Interviewer: The target is a four-helix bundle protein from bacteria, possibly one domain of a longer chain. The binder is an antibody Fv, made of one heavy-chain and one light-chain variable domain, each numbered sequentially from its first residue. Where on the bundle does it sit?
Target sequence: MAGTIPERDWKIMKMASQNLLETFYKRINQQAIAILKEDTSSEHEKYLKLSQLMQNSNRMIGECFDDWRRSKLIVRLLALQHHGLLSPDLVDQLTEETQKTLKAFEEIRKEA
Starting design: VH: QVQLQQSGPELEKPGASVKISCKASGYDFTLDFNNWVKQSHGKSLEWIGLILFYFGLTSYNQKFRGKATLTVDKSSSTAYMDLLSLTSEDSAVYFCARQYLMFLTEIYWGSGTPVTVSS VL: DIELTQSPAIMSASPGEKVTMTCSASSSVKSIHWYQQKSGTSPKRWIYDTSKLESGVPGRFSGSGSGNSYSLTISSVEAEDDATYYCQQHGYVKMTFGSGTKVEIK

Predicted complex (target, then binder):
């Protein structure tokens, strides 16, 4: 089945991928710092919250960043959009066909 | 060589529930919208809703909210529709139709599942 | 949401006659598709993007229109054209169907 993403979109996203991943890590690290600075939480509660944050973050990494292939890139774009990691500026660089696909997906989300 | 296999005919009593299936083969369906369409005898095609396999996200025709529930099983490439609290008005042929996300103009239809609700 | 109204609901024709059916949209659309459905079968896309014939569709079929008004014409009907024809709005999310035009061949 020939559902491959345009080569231009692939190159753009491949070039952007490391910066996206660093942005994600920064957000997670900031959340971890906030947990550790909580005045009302015990050390045990902080440890449990931190553990849960890391587990959830690993799942999101898997959905957004694992196994980047040309045939699966649209799935990664949809996951990035779902988790709020796909900026309007980056989307504007993609082909019109891909932008329409991302819009169609957002319509489904709004109706859910 | 896309093939959609729907489950067979159902005969049910009023008030029962039924679960019908639509299994795909011959391609990677993770990017599909799986649509369900109702056709009562001698009547037009009514869109029930869709489900996107990747996220399990659904969108329903408001007429069918509370009547139909759409789910997927990614491991078996199968979409399901549950019809609840059946009445004679639910007697129809139910089609699944799959549409690729990147090629939204391509639509593949199942053969239909007749559902008959009789007292 | 867009409503598609087809006219006529039912028509009869003899072999060799020209028939035309219409699909009116409640607001402007970019294009529509036409489906043919014979009794006991699933719908088949017949004409896409207003005027493009699917592979294997006889040349006697044509589609036209723009904006709110679209038509399907069969220049010289044949017995095998006995079917119901549905228009459908082209769209990414919602499959909106018209009410259908049943063509009965004498």
């Amino acid at each position: 089945m020939a559902g491959t993403i345009p080569e231009r979109d692939w190159k753009i996203m491949k070039m952007a991928s490391q910066n996206l991943l660093e942005t994600f890590y920064k957000r997670i690290n900031q959340q971890a710092i906030a947990i550790l600075k909580e005045d009302t939480s015990s050390e045990h509660e902080k440890y449990l919250k931190l553990s849960q944050l890391m587990q959830n973050s690993n799942r999101m990494i898997g959905e957004c960043f694992d196994d980047w292939r040309r045939s699966k890139l649209i799935v990664r774009l949809l996951a990035l959009q779902h988790h709020g990691l796909l900026s309007p500026d980056l989307v504007d660089q993609l082909t019109e066909e891909t932008q329409k696909t991302l819009k169609a997906f957002e319509e489904i989300r709004k109706e859910a | 060589q896309v093939q959609l296999q729907q489950s067979g005919p159902e005969l049910e009593k009023p008030g029962a529930s039924v679960k019908i299936s639509c299994k795909a083969s011959g391609y990677d369906f993770t990017l599909d919208f799986n649509n369900w369409v109702k056709q009562s005898h001698g009547k037009s095609l009514e869109w029930i809703g869709l489900i996107l396999f990747y996220f399990g996200l659904t969108s329903y025709n408001q007429k069918f909210r509370g009547k139909a529930t759409l789910t997927v099983d990614k491991s078996s490439s199968t979409a399901y529709m549950d019809l609840l609290s059946l009445t004679s008005e639910d007697s129809a042929v139910y089609f699944c139709a799959r549409q690729y996300l990147m090629f939204l103009t391509e639509i593949y239809w199942g053969s239909g599942t007749p559902v008959t609700v009789s007292s | 949401d867009i409503e598609l109204t087809q006219s006529p609901a039912i028509m009869s024709a003899s072999p060799g006659e020209k028939v035309t059916m219409t699909c009116s949209a409640s607001s402007s659309v970019k294009s529509i598709h036409w489906y043919q459905q014979k009794s006991g079968t699933s719908p088949k896309r017949w004409i896409y993007d207003t005027s493009k014939l699917e592979s294997g569709v006889p040349g006697r079929f044509s589609g036209s229109g723009s904006g709110n008004s679209y038509s399907l014409t069969i220049s010289s009907v044949e017995a095998e054209d006995d079917a119901t024809y549905y228009c459908q709005q082209h769209g990414y999310v919602k499959m909106t169907f018209g009410s259908g035009t049943k063509v009965e061949i004498k």

Designer: It sits mainly across two helical stretches of the target. One offers Ile74, Val75, Leu78 and Ala79, the other Ala104, Phe105 and Ile108, so the middle is largely nonpolar. Charged residues lie around it, including Lys72, Arg109 and Glu111. At the start, heavy-chain leucines and aromatics cover most of this surface, heavy-chain Asp28 forms a salt bridge with Lys72, and light-chain Tyr92 and Val93 reach Ala104. Everything said here about binding, structures and outcomes alike, is computed by structure prediction; nothing is measured.

Interviewer: The first trial combines four mutations: heavy-chain Tyr27 to Phe, Leu52 to Phe and Leu57 to Ile, with light-chain Tyr92 to Pro. What happens?

Designer: In the starting design, Leu52 packs against the target's Phe105, Leu57 against Phe105 and Arg109, and light-chain Tyr92 against Lys100 and Ala104. Tyr27 has no steady contact. Together the mutations are predicted to impair binding, so the start remains the parent sequence. The model finds no placement it trusts, so the new contacts can't be read and the cause can't be assigned.

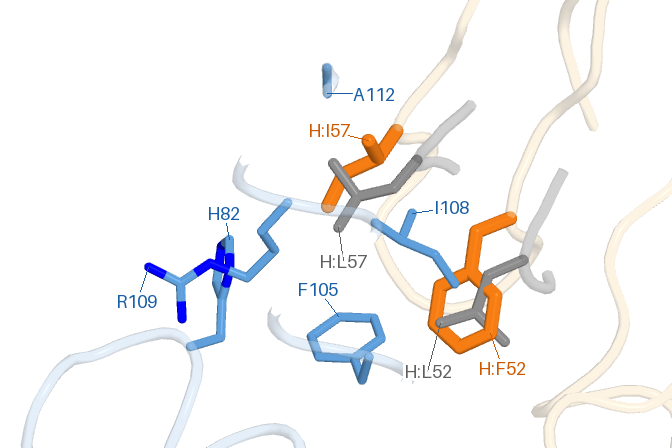
Close-up of heavy-chain Leu57 to Ile and Leu52 to Phe, old side chains gray and new ones orange, with the target's His82, Phe105, Ile108, Arg109 and Ala112 in blue. Throughout, dashed lines are the polar contacts of just the one model drawn; a bond that most other predictions lack is treated as absent in the text.

Interviewer: The second trial changes heavy-chain Phe33 to Ile, Phe55 to Tyr and Met102 to Gln, plus light-chain His90 to Gln. What do those residues do beforehand?

Designer: Phe33 packs on the target's Ile108, Phe55 on Leu78, Ala79, His82 and Phe105, and Met102 on Ile74. Light-chain His90 has no steady contact. By the model, the new combination is far more likely to bind, and all four mutations carry forward into the parent sequence. Tyr55 now hydrogen-bonds to Glu63 while still packing on His82 and Phe105. The Gln102 side chain bonds to the backbone of Gly3 and keeps Ile74. Ile33 only grazes Ile108, and Gln90 touches nothing steadily. The added polar contacts may help, but the trial doesn't separate the four.

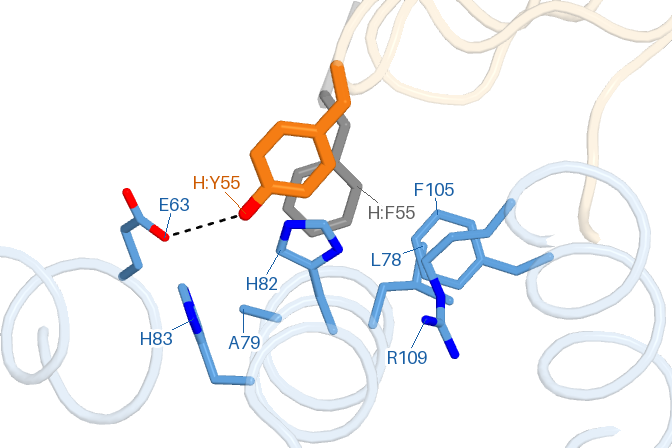
Close-up of heavy-chain Phe55 to Tyr, with the target's Glu63, Leu78, Ala79, His82, His83, Phe105 and Arg109.

Interviewer: Next come four heavy-chain mutations: Leu31 to Gly, Leu50 to Ala, Tyr54 to Trp and Leu104 to Thr.

Designer: Leu31 packs on the target's Ile74 and Leu78, Leu50 on Ile108, and Tyr54 on Val75, Leu78 and Phe105. Leu104 makes only slight contact with Ala104. The set is predicted to destabilize the complex severely, and the parent sequence stands. No reliable pose emerges. Three of the changes shrink a leucine, which plausibly costs nonpolar contact, though the larger Trp54 is in the mix too.

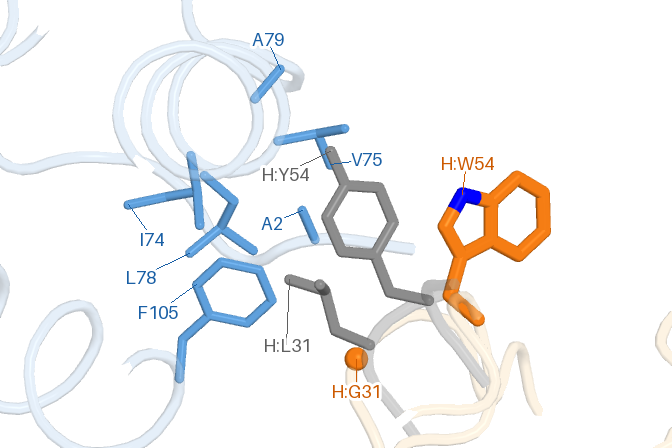
Close-up of heavy-chain Tyr54 to Trp and Leu31 to Gly, laid onto the earlier design's pose, with the target's Ala2, Ile74, Val75, Leu78, Ala79 and Phe105.

Interviewer: Trial four is a single mutation, heavy-chain Leu31 to Tyr. What is at stake there?

Designer: Leu31's packing on the target's Ile74 and Leu78. With tyrosine, the design is much less likely to bind, by the model, so Leu31 stays. Tyr31 packs on Val75 instead, and the whole pose shifts: heavy-chain Tyr100 leaves Met1, Leu101 leaves Ala104, and Gln102 leaves Ile74. Probably the bulkier, more polar ring doesn't fit where leucine does.

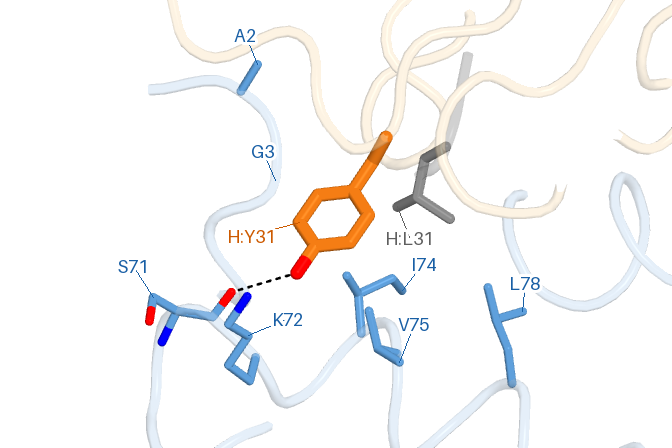
Close-up of heavy-chain Leu31 to Tyr, with the target's Ala2, Gly3, Ser71, Lys72, Ile74, Val75 and Leu78.

Interviewer: Trial five takes heavy-chain Phe29 to Trp, Tyr54 to Ser and Tyr55 to Val, with light-chain Tyr92 to His.

Designer: Tyr54 packs on the target's Val75, Leu78 and Phe105. Tyr55 bonds to Glu63 and packs on His82 and Phe105. Light-chain Tyr92 lies against Lys100, Lys103, Ala104 and Glu107, while Phe29 has no steady contact. A large predicted loss of binding follows, and none of the four is kept. The pose moves: Ser54 holds only Val75, Val55 only Leu78, and His92 nothing steady. Valine can't supply the hydrogen bond to Glu63, which may be part of the loss.

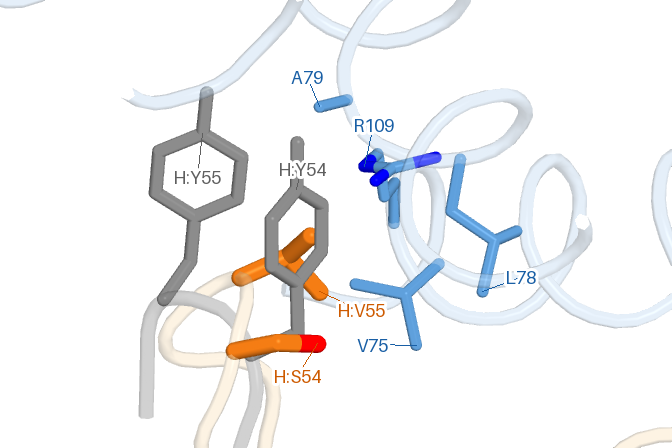
Close-up of heavy-chain Tyr55 to Val and Tyr54 to Ser, the old binder laid onto the new pose, with the target's Val75, Leu78, Ala79 and Arg109.

Interviewer: Then heavy-chain Tyr54 to Met, alone. What does the tyrosine touch?

Designer: The target's Val75, Leu78 and Phe105. The change is predicted to improve binding, and Met54 joins the parent sequence. Methionine packs on Leu78 and Ala79, though heavy-chain Tyr100 loses Ala2 in this model. A flexible, nonpolar side chain plausibly suits this nonpolar patch better than a ring with a polar hydroxyl.

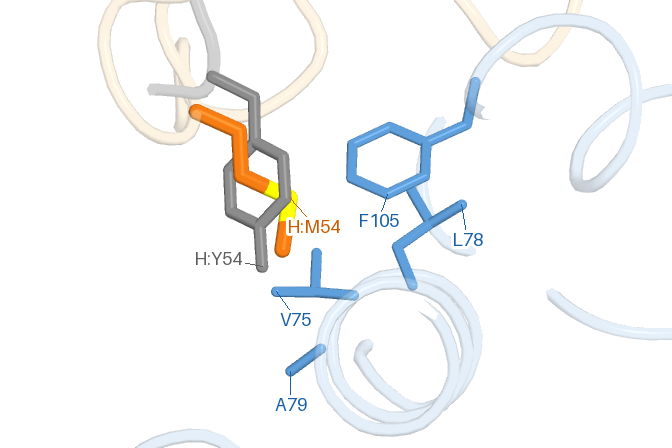
Close-up of heavy-chain Tyr54 to Met, with the target's Val75, Leu78, Ala79 and Phe105.

Interviewer: Trial seven turns to the other chain: light-chain Tyr92 to Val.

Designer: That tyrosine packs on the target's Lys103, Ala104 and Glu107. With valine, the complex is predicted to be more stable, and the mutation is carried forward. Val92 keeps Ala104 and Glu107 and gives up Lys103. A small nonpolar side chain may simply sit well against alanine.

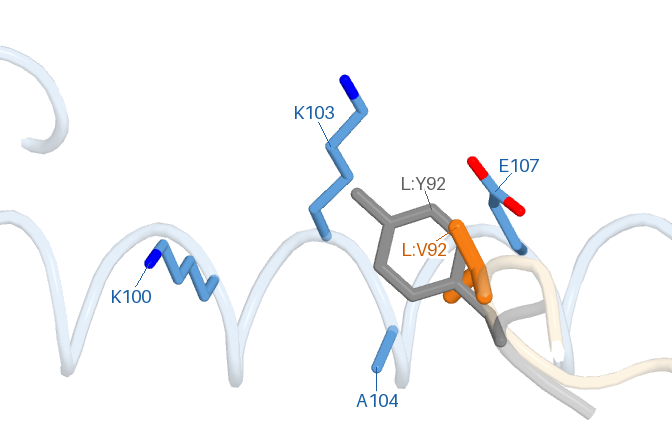
Close-up of light-chain Tyr92 to Val, with the target's Lys100, Lys103, Ala104 and Glu107.

Interviewer: Now four on the heavy chain: Leu57 to Ile, Ser59 to Gly, Leu101 to Ile and Leu104 to Lys.

Designer: Leu57 packs on the target's Phe105, Ile108, Arg109 and Ala112. Ser59 hydrogen-bonds to Glu111, Leu101 packs on Thr101, Ala104 and Phe105, and Leu104 just grazes Ala104. The model strongly disfavors the combination, so the parent sequence is unchanged. In a shifted pose, Ile57 and Ile101 each keep only Phe105, Gly59 merely brushes Ile108, and Lys104 has no steady partner. Heavy-chain Arg65 newly bonds to the backbone of Glu111, yet Leu50 and Leu52 lose their packing. Glycine has no side chain to replace serine's bond, one likely cost among several.

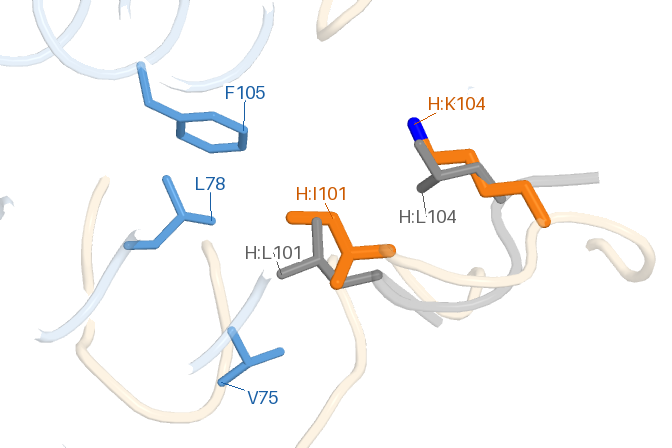
Close-up of heavy-chain Leu101 to Ile and Leu104 to Lys, the old binder laid onto the new pose, with the target's Val75, Leu78 and Phe105.

Interviewer: Trial nine has heavy-chain Ile33 to His, Leu50 to Met and Glu106 to Tyr, with light-chain Val92 to Asn.

Designer: Ile33 barely reaches the target's Ile108, Leu50 packs on it, Glu106 has no steady contact, and light-chain Val92 packs on Ala104 and Glu107. Binding is predicted to be badly impaired, and the parent sequence holds. Without a trustworthy pose, the four can't be told apart. Polar histidine and asparagine beside nonpolar neighbors are possible contributors.

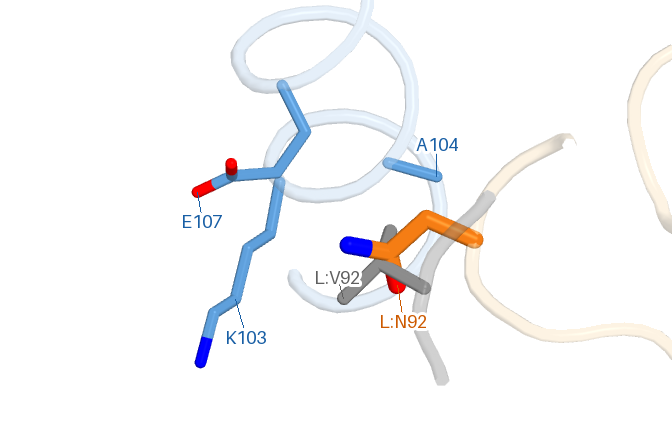
Close-up of light-chain Val92 to Asn, with the target's Lys103, Ala104 and Glu107.

Interviewer: And heavy-chain Tyr100 to His by itself?

Designer: Tyr100 packs on the target's Ala2. The model sees essentially no difference in binding, so the tyrosine is retained. His100 has no steady contact, while light-chain Val93 gains Ala104. The contact with Ala2 therefore seems to contribute little.

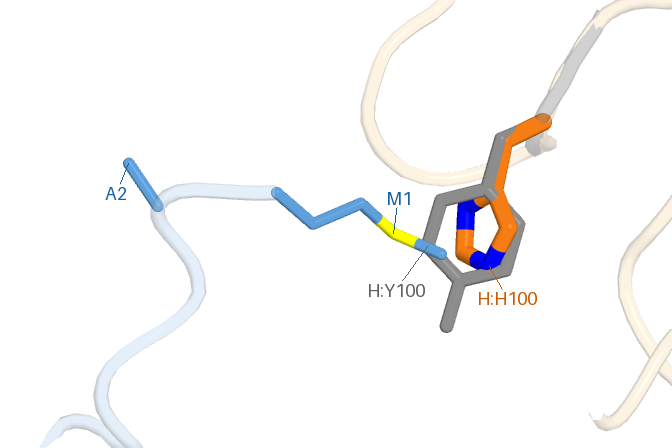
Close-up of heavy-chain Tyr100 to His, with the target's Met1 and Ala2.

Interviewer: Trial eleven is heavy-chain Thr58 to Ile, another single mutation.

Designer: Thr58 only skims the target's Ile108, Glu111 and Ala112. Isoleucine makes the design less likely to bind, by the model, and it is not adopted. Ile58 still skims Ile108, but the pose shifts: heavy-chain Leu50 and Leu52 leave Ile108 and Thr30 leaves Val75, while Ser59 gains Ile108. The contacts show what moves, not why this swap moves it.

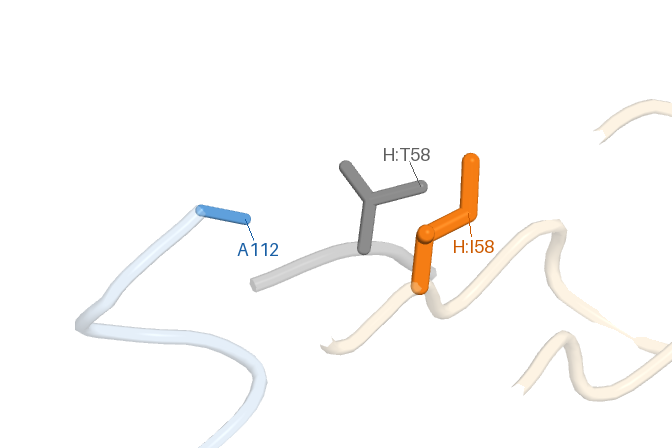
Close-up of heavy-chain Thr58 to Ile, with the target's Ala112.

Interviewer: Next, heavy-chain Met54 to Phe, Tyr55 to Gln, Ser59 to Lys and Gln102 to Ile together.

Designer: Met54 packs on the target's Val75, Leu78 and Ala79. Tyr55 bonds to Glu63 and packs on His82 and Phe105, Ser59 bonds to Glu111, and Gln102 packs on Ile74. The complex is predicted to be far less stable, leaving the parent sequence in place. No dependable pose is available. Losing the aromatic ring at 55 may matter, but nothing isolates it.

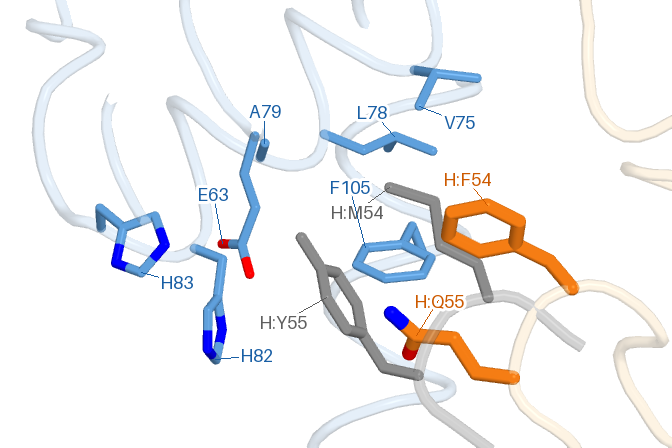
Close-up of heavy-chain Met54 to Phe and Tyr55 to Gln, with the target's Glu63, Val75, Leu78, Ala79, His82, His83 and Phe105.

Interviewer: Trial thirteen: heavy-chain Leu31 to Asp, Tyr55 to Gln, Tyr100 to Asn and Phe103 to Leu.

Designer: Leu31 packs on the target's Ile74 and Val75, Tyr55 holds Glu63, His82 and Phe105, Tyr100 touches Ala2, and Phe103 has no steady contact. Again the prediction is a large loss, and nothing carries over. Asp31 does form a salt bridge with Lys72 and keeps Val75. But Gln55 barely meets Val75, Asn100 has no steady contact, Leu103 only grazes Thr4, and heavy-chain Leu50 and Leu52 leave Ile108. The new charge pair evidently doesn't make up for the rest.

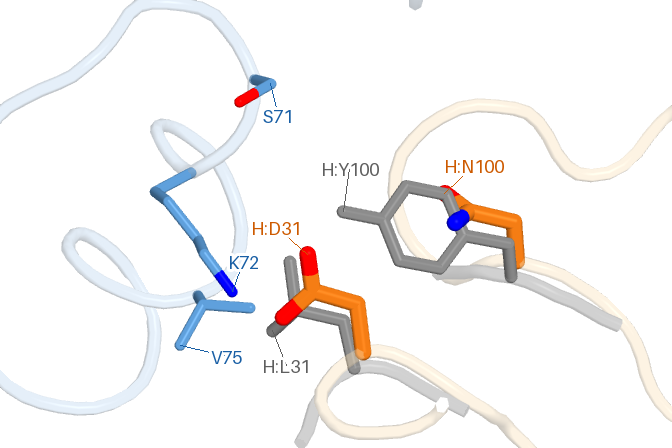
Close-up of heavy-chain Leu31 to Asp and Tyr100 to Asn, the old binder laid onto the new pose, with the target's Ser71, Lys72 and Val75.

Interviewer: What about heavy-chain Leu101 to Arg alone?

Designer: Leu101 packs on the target's Thr101, Ala104 and Phe105. Arginine is predicted to impair binding drastically, and leucine remains. The model offers no confident new placement. A positive charge is probably costly where leucine meets mostly nonpolar surface.

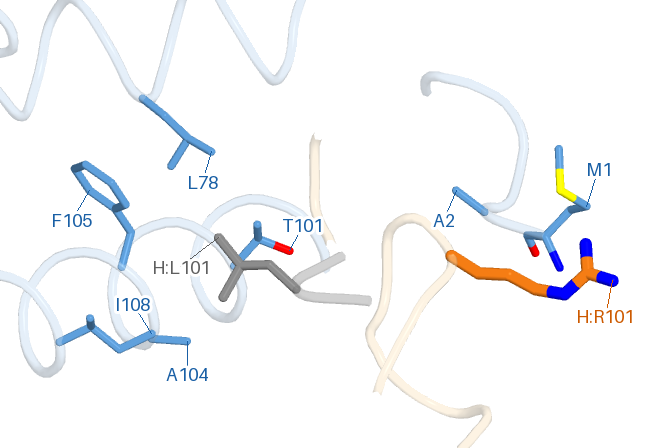
Close-up of heavy-chain Leu101 to Arg, laid onto the earlier design's pose, with the target's Met1, Ala2, Leu78, Thr101, Ala104, Phe105 and Ile108.

Interviewer: And the same position with lysine, heavy-chain Leu101 to Lys?

Designer: The leucine contacts at stake are the same: Thr101, Ala104 and Phe105 on the target. This version too is much less likely to bind, by the model, so Leu101 stays. Once more the pose is unreliable. The same inference fits, since lysine also brings a positive charge.

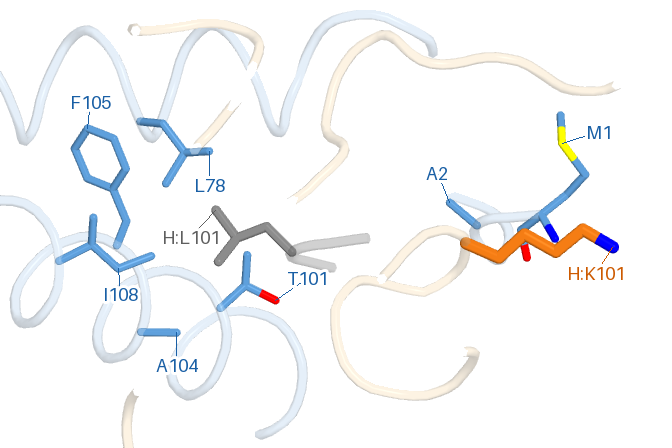
Close-up of heavy-chain Leu101 to Lys, laid onto the earlier design's pose, with the target's Met1, Ala2, Leu78, Thr101, Ala104, Phe105 and Ile108.

Interviewer: Trial sixteen groups heavy-chain Asp28 to Gly, Leu50 to Asn, Tyr55 to Gln and Tyr100 to Leu.

Designer: Asp28 has its salt bridge with the target's Lys72, Leu50 packs on Ile108, Tyr55 holds Glu63, His82 and Phe105, and Tyr100 packs on Ala2. The four together are predicted to destabilize the complex greatly, and the parent sequence survives intact. No pose is trusted here. Glycine can't form the salt bridge, a plausible part of the loss, but its share is unknown.

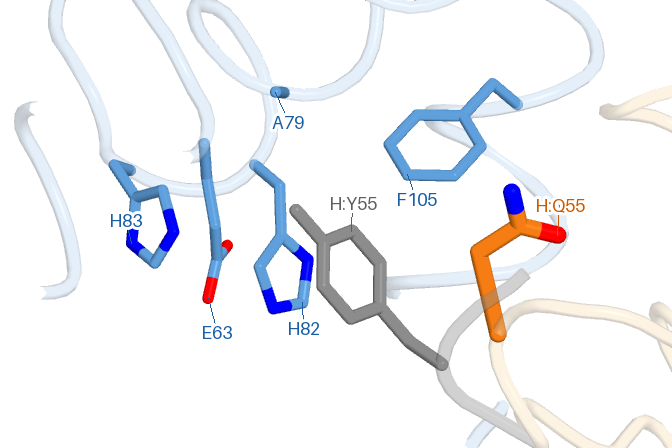
Close-up of heavy-chain Tyr55 to Gln, laid onto the earlier design's pose, with the target's Glu63, Ala79, His82, His83 and Phe105.

Interviewer: Trial seventeen: heavy-chain Thr30 to Arg, Ser59 to Arg and Phe103 to Met, with light-chain Val92 to Asn.

Designer: Thr30 packs on the target's Val75, Ser59 bonds to Glu111, Phe103 has no steady contact, and light-chain Val92 packs on Ala104 and Glu107. Binding is predicted to weaken, and the mutations are dropped. Arg59's side chain bonds to the backbone of Glu107 and Lys110, and Asn92 bonds to Glu107 but loses Ala104. Arg30 keeps Val75 yet sits near Lys72 and Arg76, where like charges may repel. Met103 still has no steady contact.

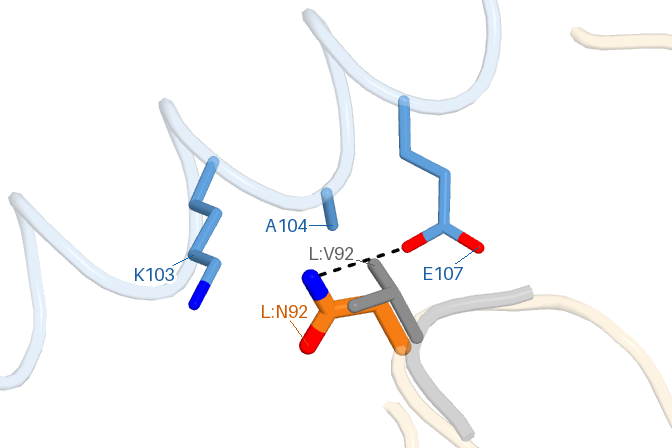
Close-up of light-chain Val92 to Asn, with the target's Lys103, Ala104 and Glu107.

Interviewer: So which design stands at the end?

Designer: The parent sequence reached with light-chain Tyr92 to Val is the overall best. It carries heavy-chain Ile33, Met54, Tyr55 and Gln102, and light-chain Gln90 and Val92. It is predicted to bind far better than the start, with moderate confidence in the interface.
Final design: VH: QVQLQQSGPELEKPGASVKISCKASGYDFTLDINNWVKQSHGKSLEWIGLILFMYGLTSYNQKFRGKATLTVDKSSSTAYMDLLSLTSEDSAVYFCARQYLQFLTEIYWGSGTPVTVSS VL: DIELTQSPAIMSASPGEKVTMTCSASSSVKSIHWYQQKSGTSPKRWIYDTSKLESGVPGRFSGSGSGNSYSLTISSVEAEDDATYYCQQQGVVKMTFGSGTKVEIK

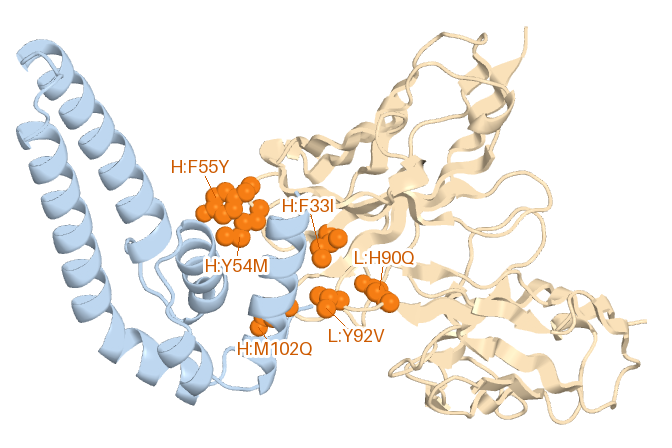
The whole final complex, target pale blue and binder pale orange, with the side chains that differ from the start as orange spheres.

Interviewer: What does this target want from a binder?

Designer: The predictions favor a nonpolar core with a few well-placed polar contacts. The clearest position is heavy-chain 101, which wants leucine against Ala104 and Phe105: arginine and lysine each fail there alone. Heavy-chain 31 also favors leucine, on Ile74 and Val75; tyrosine alone does badly, and glycine and aspartate appear only in losing groups.

Heavy-chain 54 favors methionine over tyrosine on Val75, Leu78 and Ala79. Light-chain 92 favors valine over tyrosine beside Ala104. Proline, histidine and asparagine lose there, but always in company.

Heavy-chain 55 seems to want tyrosine, which packs on His82 and Phe105 and bonds to Glu63. It arrives within a successful group, and valine and glutamine sit in failing ones, so that lesson is likely rather than proven. Heavy-chain Leu50, Leu52 and Leu57 cover Phe105 and Ile108, and every group that replaces one of them loses. The same caution applies to Asp28 facing Lys72 and Ser59 facing Glu111.

Heavy-chain 100 tolerates histidine, so it offers some freedom. Heavy-chain Thr58 is better left alone, even though it barely touches the target. Above all, the predictions advise against putting positive charge into the nonpolar core, and suggest caution with it near Lys72 and Arg76.